Side-chain changes in a nanobody designed against a Halomonas histidine kinase

The target is a multi-sensor hybrid histidine kinase from Halomonas.

Target sequence, possibly a single domain: MTLLLESLQEFDIDTGLMYADGDQELYLEVLAMFHEQLVTEFANLPQQLSAPITDETARQVHTLKGSASSVGAKQIEAAANTIDQRIKEEASAIDATLLEKLNSAIIAAVQALNRAL

Starting nanobody, numbered sequentially along the chain: EVQLVESGGGLVQPGGSLRLSCAASGRTFGIFIMAWYRQAPGKGRELVAGILGDILIMYADSVKGRFTISRDNAKNTLYLQMNSLRPEDTAVYYCAAREFGGRSGSVFAEERFKYWGQGTLVTVSS

Predicted complex (target, then binder):
Amino acid sequence: MTLLLESLQEFDIDTGLMYADGDQELYLEVLAMFHEQLVTEFANLPQQLSAPITDETARQVHTLKGSASSVGAKQIEAAANTIDQRIKEEASAIDATLLEKLNSAIIAAVQALNRAL
Amino acid sequence: EVQLVESGGGLVQPGGSLRLSCAASGRTFGIFIMAWYRQAPGKGRELVAGILGDILIMYADSVKGRFTISRDNAKNTLYLQMNSLRPEDTAVYYCAAREFGGRSGSVFAEERFKYWGQGTLVTVSS
């Protein structure tokens, strides 16, 4: 259990455990839920963001930002936060470098969780 | 032992809104995972929305953007705000709760939930 958490370099474990009141078993359930979200709800989000932004896509970005913050997924949180801000400022397009950062962060997190869970 | 009591169901026109409440009582200190399920006539029970503590929320695809789950820990009450209701949302809605643990299977697999309310009927009809 503890060794699996220490291998999750893509995650700020201290932050994630703080939200889980220090309970590692609860945090593992949190990580399992986040993994499911990444491979279902958010699987196509970077592709959606390369097209005109719909209200649903905007909500998905905002949700991903909050979920990533709560679980300690700092790279996903940072990219999602920047994209969320750009959408709120009514940007006409999200720059390709930022979409690539988000996509890479999601892939890395999914691969880490596949190994650990 | 945990007891769950739903309220807030009723008859509403398409496009309308309802807010469901689920009051939890008894030994609630260890209950971190709660969810709303629904069962339409002749169908199986399905997940509507789930919440894991104050940490993560999950919605069924059919309700995303229309329903909002929330929890008031001070009142031990789970809520489901339902907006833009459609006839296919007609069902008995159940509040469910479980303790964390048991590391296999989906977090919101129905069979993992120990505590269930009696349900509240929501009818969306002209």
């Amino acid at each position: 259990m503890t060794l699996l958490l220490e291998s999750l370099q893509e995650f700020d474990i201290d932050t994630g455990l703080m939200y889980a009141d220090g309970d590692q078993e609860l945090y593992l359930e949190v990580l399992a839920m986040f993994h499911e979200q990444l491979v279902t709800e958010f699987a196509n989000l970077p592709q959606q963001l390369s097209a005109p932004i719909t209200d649903e896509t905007a909500r998905q970005v905002h949700t991903l930002k909050g979920s990533a913050s709560s679980v300690g997924a700092k790279q996903i949180e940072a990219a999602a936060n920047t994209i969320d801000q750009r959408i709120k400022e009514e940007a006409s397009a999200i720059d390709a470098t930022l979409l690539e950062k988000l996509n890479s962060a999601i892939i890395a997190a999914v691969q880490a969780l596949n190994r650990a869970l | 032992e945990v007891q769950l009591v739903e309220s807030g169901g009723g008859l509403v026109q398409p496009g309308g809104s309802l807010r469901l409440s689920c009051a939890a009582s008894g030994r609630t200190f260890g209950i971190f995972i709660m969810a709303w399920y629904r069962q339409a006539p002749g169908k199986g029970r399905e997940l509507v929305a789930g919440i894991l503590g104050d940490i993560l929320i999950m919605y069924a695809d059919s309700v995303k953007g229309r329903f909002t789950i929330s929890r008031d820990n001070a009142k031990n009450t789970l809520y489901l705000q339902m907006n833009s209701l459609r006839p296919e949302d007609t069902a008995v809605y159940y509040c469910a709760a479980r303790e964390f643990g048991g590391r296999s299977g989906s977090v919101f697999a129905e069979e993992r939930f120990k505590y269930w309310g009696q349900g509240t009927l929501v009818t969306v009809s002209s």

All structures and effects described here are computed, and none is measured by experiment.

1. The first trial combines p.Phe32Lys in the binder's CDR1 with p.Ser106Lys in CDR3. Phe32 rests against target Leu26, while Ser106 grazes target Glu36. The predicted verdict is a large gain. Lys32 keeps the Leu26 contact, and Lys106 and its neighbour Val107 now lie against Glu36. Positive side chains plausibly suit this acidic surface, although neither change is tested alone. Both enter the running best.

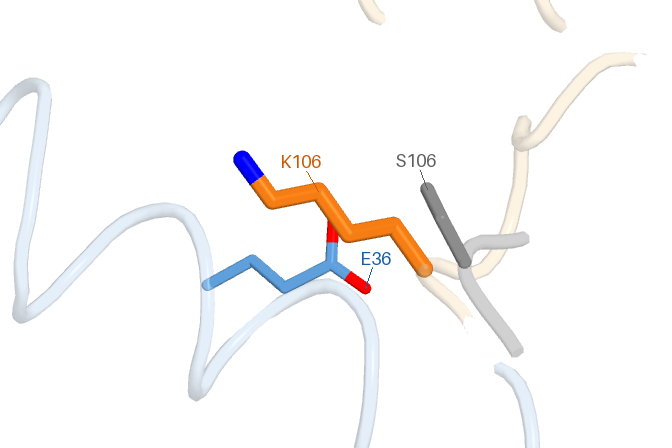
The p.Ser106Lys change, with the old side chain in gray, the new one in orange and target Glu36 in blue. Throughout, dashed lines are the polar contacts of just the one model drawn; the discussion ignores those that don't recur across predictions.

2. This trial pairs p.Leu52Val with p.Arg112His. Leu52, in CDR2, touches target Val30 and Met33, and Arg112, in CDR3, forms a salt bridge with target Glu29. The verdict on the pair is greatly reduced predicted binding. Val52 retains both hydrophobic contacts, whereas His112 finds no stable partner, so the missing salt bridge is the likelier cause.

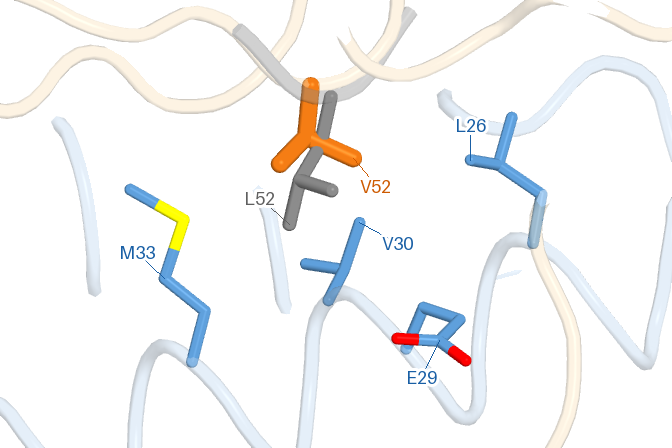
The p.Leu52Val change beside target Leu26, Glu29, Val30 and Met33.

3. Two CDR3 changes, p.Arg98Gly and p.Phe108Leu, replace another arginine bridged to target Glu29 and a ring resting on target Met33. With these changes, predicted affinity falls sharply below that of the running best. The variant cannot be placed reliably on the target. Lost charge, a looser loop and a smaller hydrophobic side chain could each contribute.

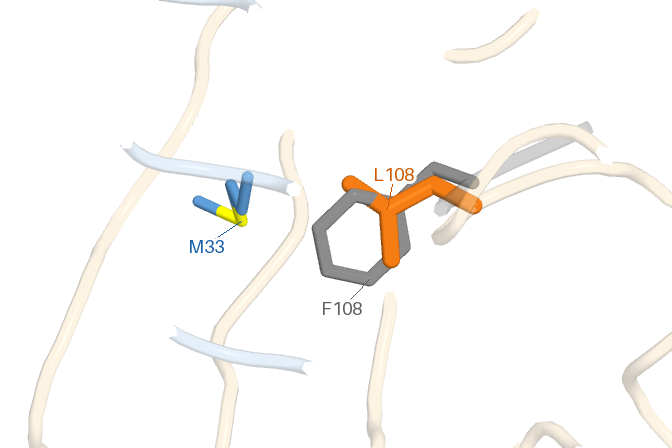
The p.Phe108Leu change beside target Met33.

4. In CDR2, p.Gly53Lys accompanies p.Leu56Ile. Gly53 only skims target Leu26, while Leu56 sits among target Val30, Met33, Phe34, Ser67 and Val71. As a result of these changes, much of the computed affinity is lost. Lys53 meets Leu26 and forms a salt bridge with target Asp21, but Ile56 no longer reaches Ser67 or Val71, and binder Ile55 leaves target Ala20 and Leu26. Poorer packing across the loop seems to outweigh the new charge pair.

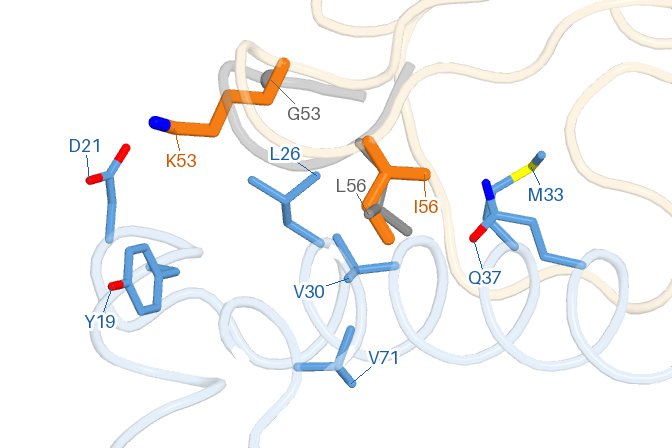
The p.Leu56Ile and p.Gly53Lys changes near target Asp21, Leu26, Val30, Met33 and Val71.

5. The single change p.Arg98Lys keeps a positive charge where arginine pairs with target Glu29. So modified, the binder is predicted to bind far less readily. No dependable binding arrangement emerges. Charge alone appears insufficient, perhaps because lysine lacks the reach of arginine and its flat array of hydrogen-bond donors.

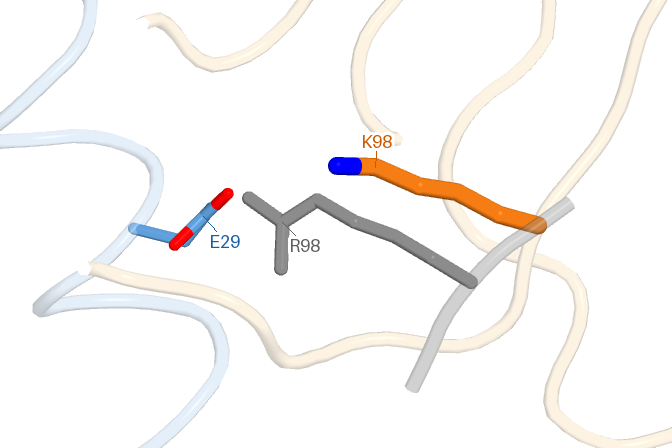
The p.Arg98Lys change beside target Glu29.

6. The change p.Ile55Met alters a CDR2 residue that touches target Tyr19, Ala20, Leu26 and Val30. The computed verdict is a loss. Met55 gains packing and a backbone hydrogen bond with target Ser70 but gives up Leu26. Branched isoleucine probably fills this patch better than flexible methionine.

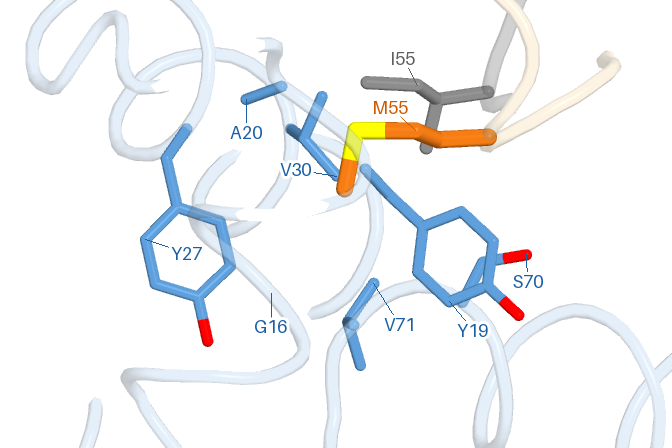
The p.Ile55Met change among target Tyr19, Ala20, Val30 and Ser70.

7. Also in CDR2, p.Ile57Tyr replaces a residue in marginal contact with target Met33 and Gln37. The verdict is improved predicted binding, and Tyr57 joins the running best. It makes a backbone hydrogen bond to Gln37, as Ile57 does in the starting design. Since that bond does not require tyrosine, the benefit may come indirectly through the shape of the loop.

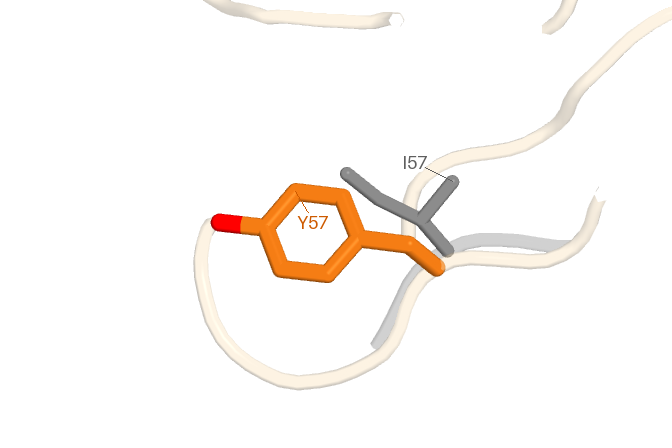
The p.Ile57Tyr change, with no target residue near enough to be drawn.

8. This trial joins p.Ile55Arg to p.Val107Ala. Ile55 lies against target Tyr19, Ala20, Leu26, Val30 and Ser70, while Val107 covers target Ala32, Met33 and Glu36, with a backbone hydrogen bond to the last. With both substitutions, affinity is expected to decrease steeply. The modelled complex is too uncertain to yield contacts. A charge in a largely nonpolar patch and reduced bulk at binder position 107 are both plausible costs.

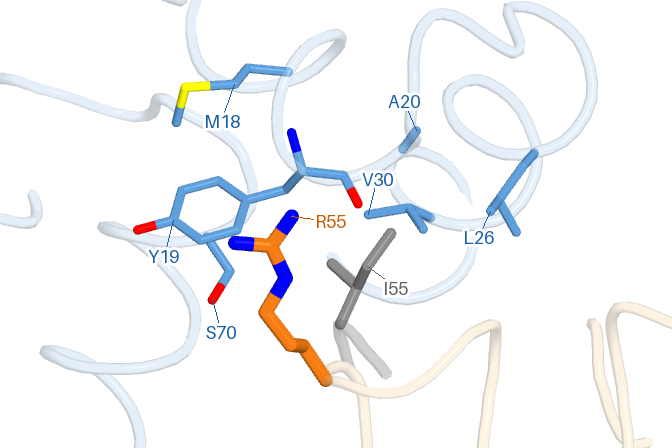
The p.Ile55Arg change, laid onto the earlier design's pose, near target Tyr19, Ala20, Leu26, Val30 and Ser70.

9. The change p.Gly53Tyr adds a ring where glycine scarcely reaches target Leu26. As a result, predicted affinity is neither appreciably gained nor lost. Tyr53 leans on target Asp21 and Leu26 and hydrogen-bonds to Asp21, while binder Lys32 gains a salt bridge to target Asp23. The contacts do not explain the absence of a benefit, and the running best keeps Gly53.

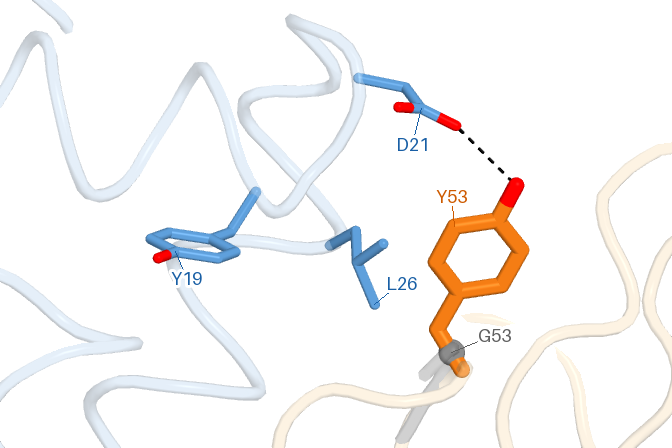
The p.Gly53Tyr change beside target Tyr19, Asp21 and Leu26.

10. Here p.Lys32Phe restores the starting residue next to target Leu26, and p.Arg98Asn replaces a salt-bridge partner of target Glu29. The modelled binder now engages the target much less readily. It adopts a different pose, in which neither new residue holds a lasting contact. Given trial 5, removing Arg98 may be enough to account for this.

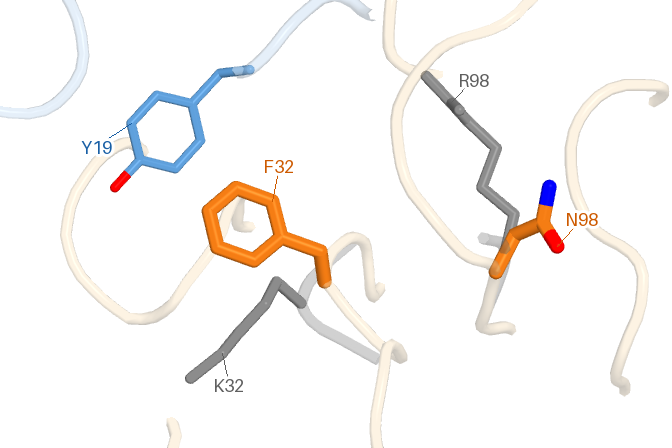
The p.Lys32Phe and p.Arg98Asn changes with target Tyr19, the old binder laid onto the new pose.

11. The changes p.Tyr57Asn and p.Lys106Tyr come together. Tyr57 has a backbone hydrogen bond to target Gln37, and Lys106 lies along target Glu36. The predicted verdict is a loss. Asn57 preserves the bond, but Tyr106 only brushes target Met33 and Glu36, and binder Val107 loses its packing and backbone hydrogen bond with Glu36. This looser CDR3 contact may be responsible, though an effect of Asn57 cannot be excluded.

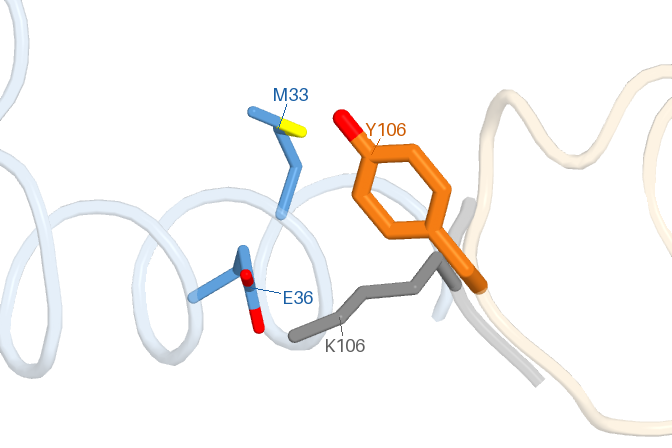
The p.Lys106Tyr change beside target Met33 and Glu36.

12. This trial combines p.Leu56Phe with p.Val107Asp. Leu56 nestles among target Val30, Met33, Phe34, Ser67 and Val71, and Val107 meets target Ala32, Met33 and Glu36. The verdict is severely reduced binding in the prediction, with no trustworthy placement of the binder. Phenylalanine may crowd the space that leucine fills, and aspartate may be repelled by Glu36.

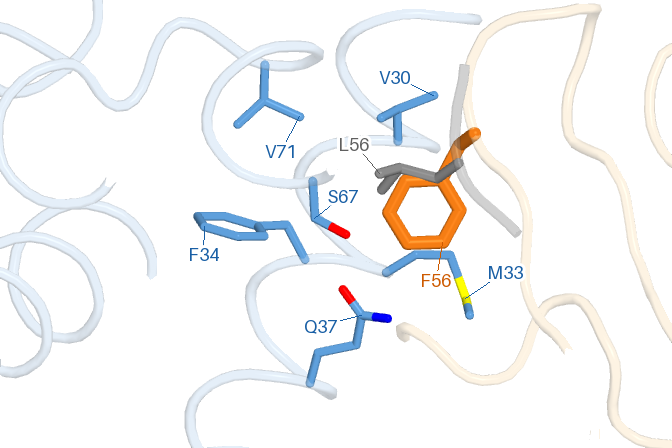
The p.Leu56Phe change among target Val30, Met33, Phe34, Ser67 and Val71.

13. Next, p.Tyr57Thr is paired with p.Phe100Pro. Tyr57 makes its backbone bond to target Gln37, and Phe100, in CDR3, spans target Asp23, Glu25 and Leu26. With this pair, affinity is expected to increase, and both changes enter the running best. Thr57 keeps the bond, and Pro100 retains Glu25 and Leu26. Binder Lys32 now forms a salt bridge with Asp23, and binder Lys64 no longer sits near the like charge of target Arg59, although CDR3 packing against target Glu36 is lost. Better charge pairing or a stiffer loop may help, but the same Asp23 bridge accompanies no gain in trial 9.

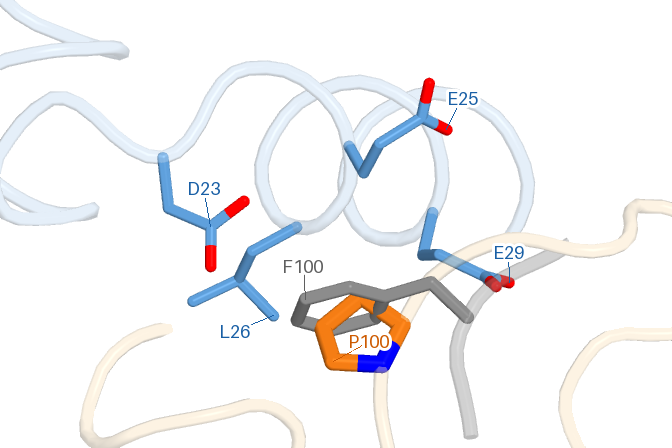
The p.Phe100Pro change beside target Asp23, Glu25, Leu26 and Glu29.

14. The change p.Ile55Met returns alongside p.Arg98Tyr. Ile55 contacts target Tyr19, Ala20, Leu26, Val30 and Ser70, and Arg98 pairs with target Glu29. As a result of the two changes, a great deal of predicted affinity is lost. Met55 misses Leu26 and Ser70, Tyr98 hardly reaches Glu29, and binder Lys32 loses its bridge to target Asp23. Trials 5 and 6 suggest that both positions contribute.

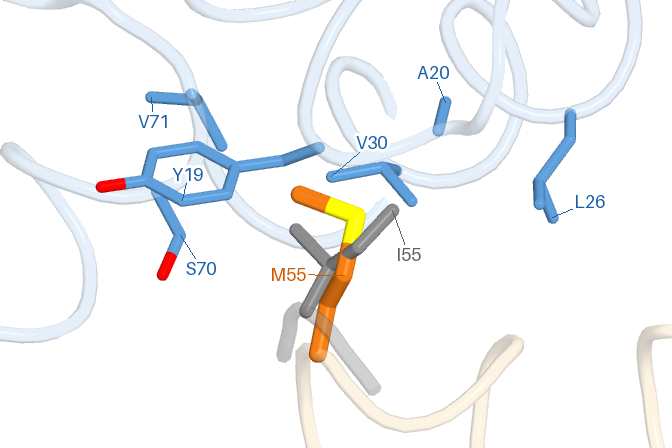
The p.Ile55Met change near target Tyr19, Ala20, Leu26, Val30 and Ser70.

15. This trial makes p.Ile55Leu, in that same patch around target Leu26 and Val30, and p.Pro100Ile, where proline touches target Glu25 and Leu26. The binder is now computed to bind far less readily. Leu55 makes a backbone hydrogen bond to target Ser70 but, like methionine, lets go of Leu26. Ile100 keeps proline's contacts and adds target Glu29. Altered shape at position 55, lost proline rigidity or both could be responsible.

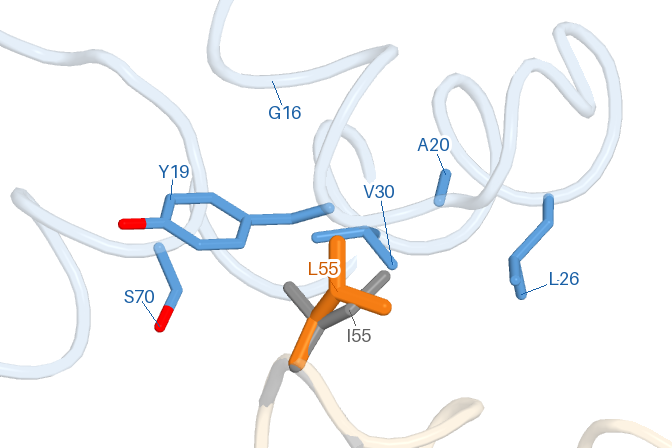
The p.Ile55Leu change among target Tyr19, Ala20, Leu26, Val30 and Ser70.

16. Here p.Leu56Gly accompanies p.Lys106Tyr. Leu56 presses on target Val30, Met33, Phe34 and Ser67, while Lys106 by now only grazes target Glu36. The modelled verdict is a loss. Tyr106 settles against Glu36, but Gly56 keeps just a faint contact with Met33. Binder Ile55 also leaves target Leu26 and Ser70, and binder Thr57 loses its bond to target Gln37, suggesting that leucine helps seat its CDR2 neighbours.

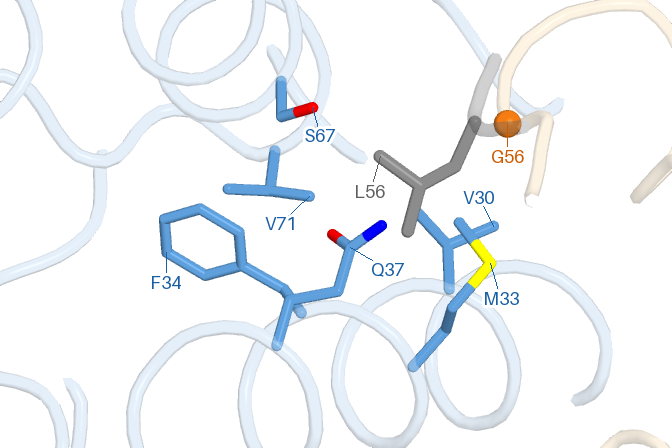
The p.Leu56Gly change near target Val30, Met33, Phe34, Gln37 and Ser67.

The best design overall comes from trial 13 and differs from the start by p.Phe32Lys, p.Ile57Thr, p.Phe100Pro and p.Ser106Lys. Its predicted binding is far better than that of the starting nanobody, and its interface is modelled with confidence.

Final sequence: EVQLVESGGGLVQPGGSLRLSCAASGRTFGIKIMAWYRQAPGKGRELVAGILGDILTMYADSVKGRFTISRDNAKNTLYLQMNSLRPEDTAVYYCAAREPGGRSGKVFAEERFKYWGQGTLVTVSS

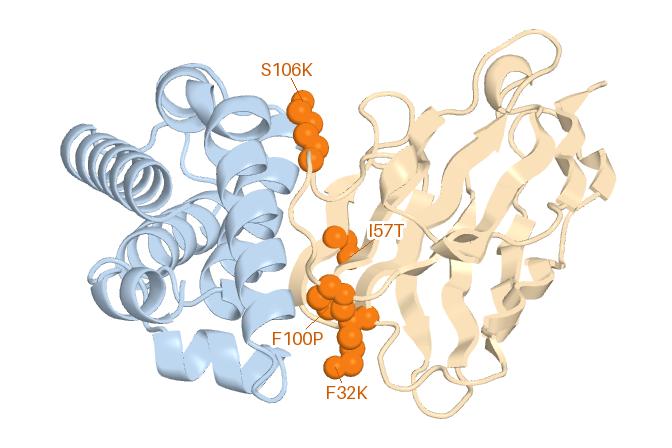
The whole final complex, with the target in pale blue, the binder in pale orange and side chains that differ from the start as orange spheres.

The predictions favor a binder that covers the target's hydrophobic helical face at Leu26, Val30 and Met33 and meets the surrounding acidic residues with positive charge. Target Glu29 pairs with binder Arg112 and Arg98, and even lysine is a poor substitute for the latter. Binder Lys32 and Lys64 complement target Asp23 and Glu41. Nonpolar packing comes from binder Leu52, Ile55, Leu56, Val107 and Phe108, with isoleucine preferred at 55 and, on the evidence of paired changes only, leucine at 56. Binder position 57 keeps its backbone bond with varied side chains, and threonine there is favored together with proline at 100.

The predictions disfavor variants that remove either arginine, put a charge at binder position 55 or 107, or reshape the side chains at 55 and 56. Extra contacts from binder position 53 to target Asp21 bring no evident benefit.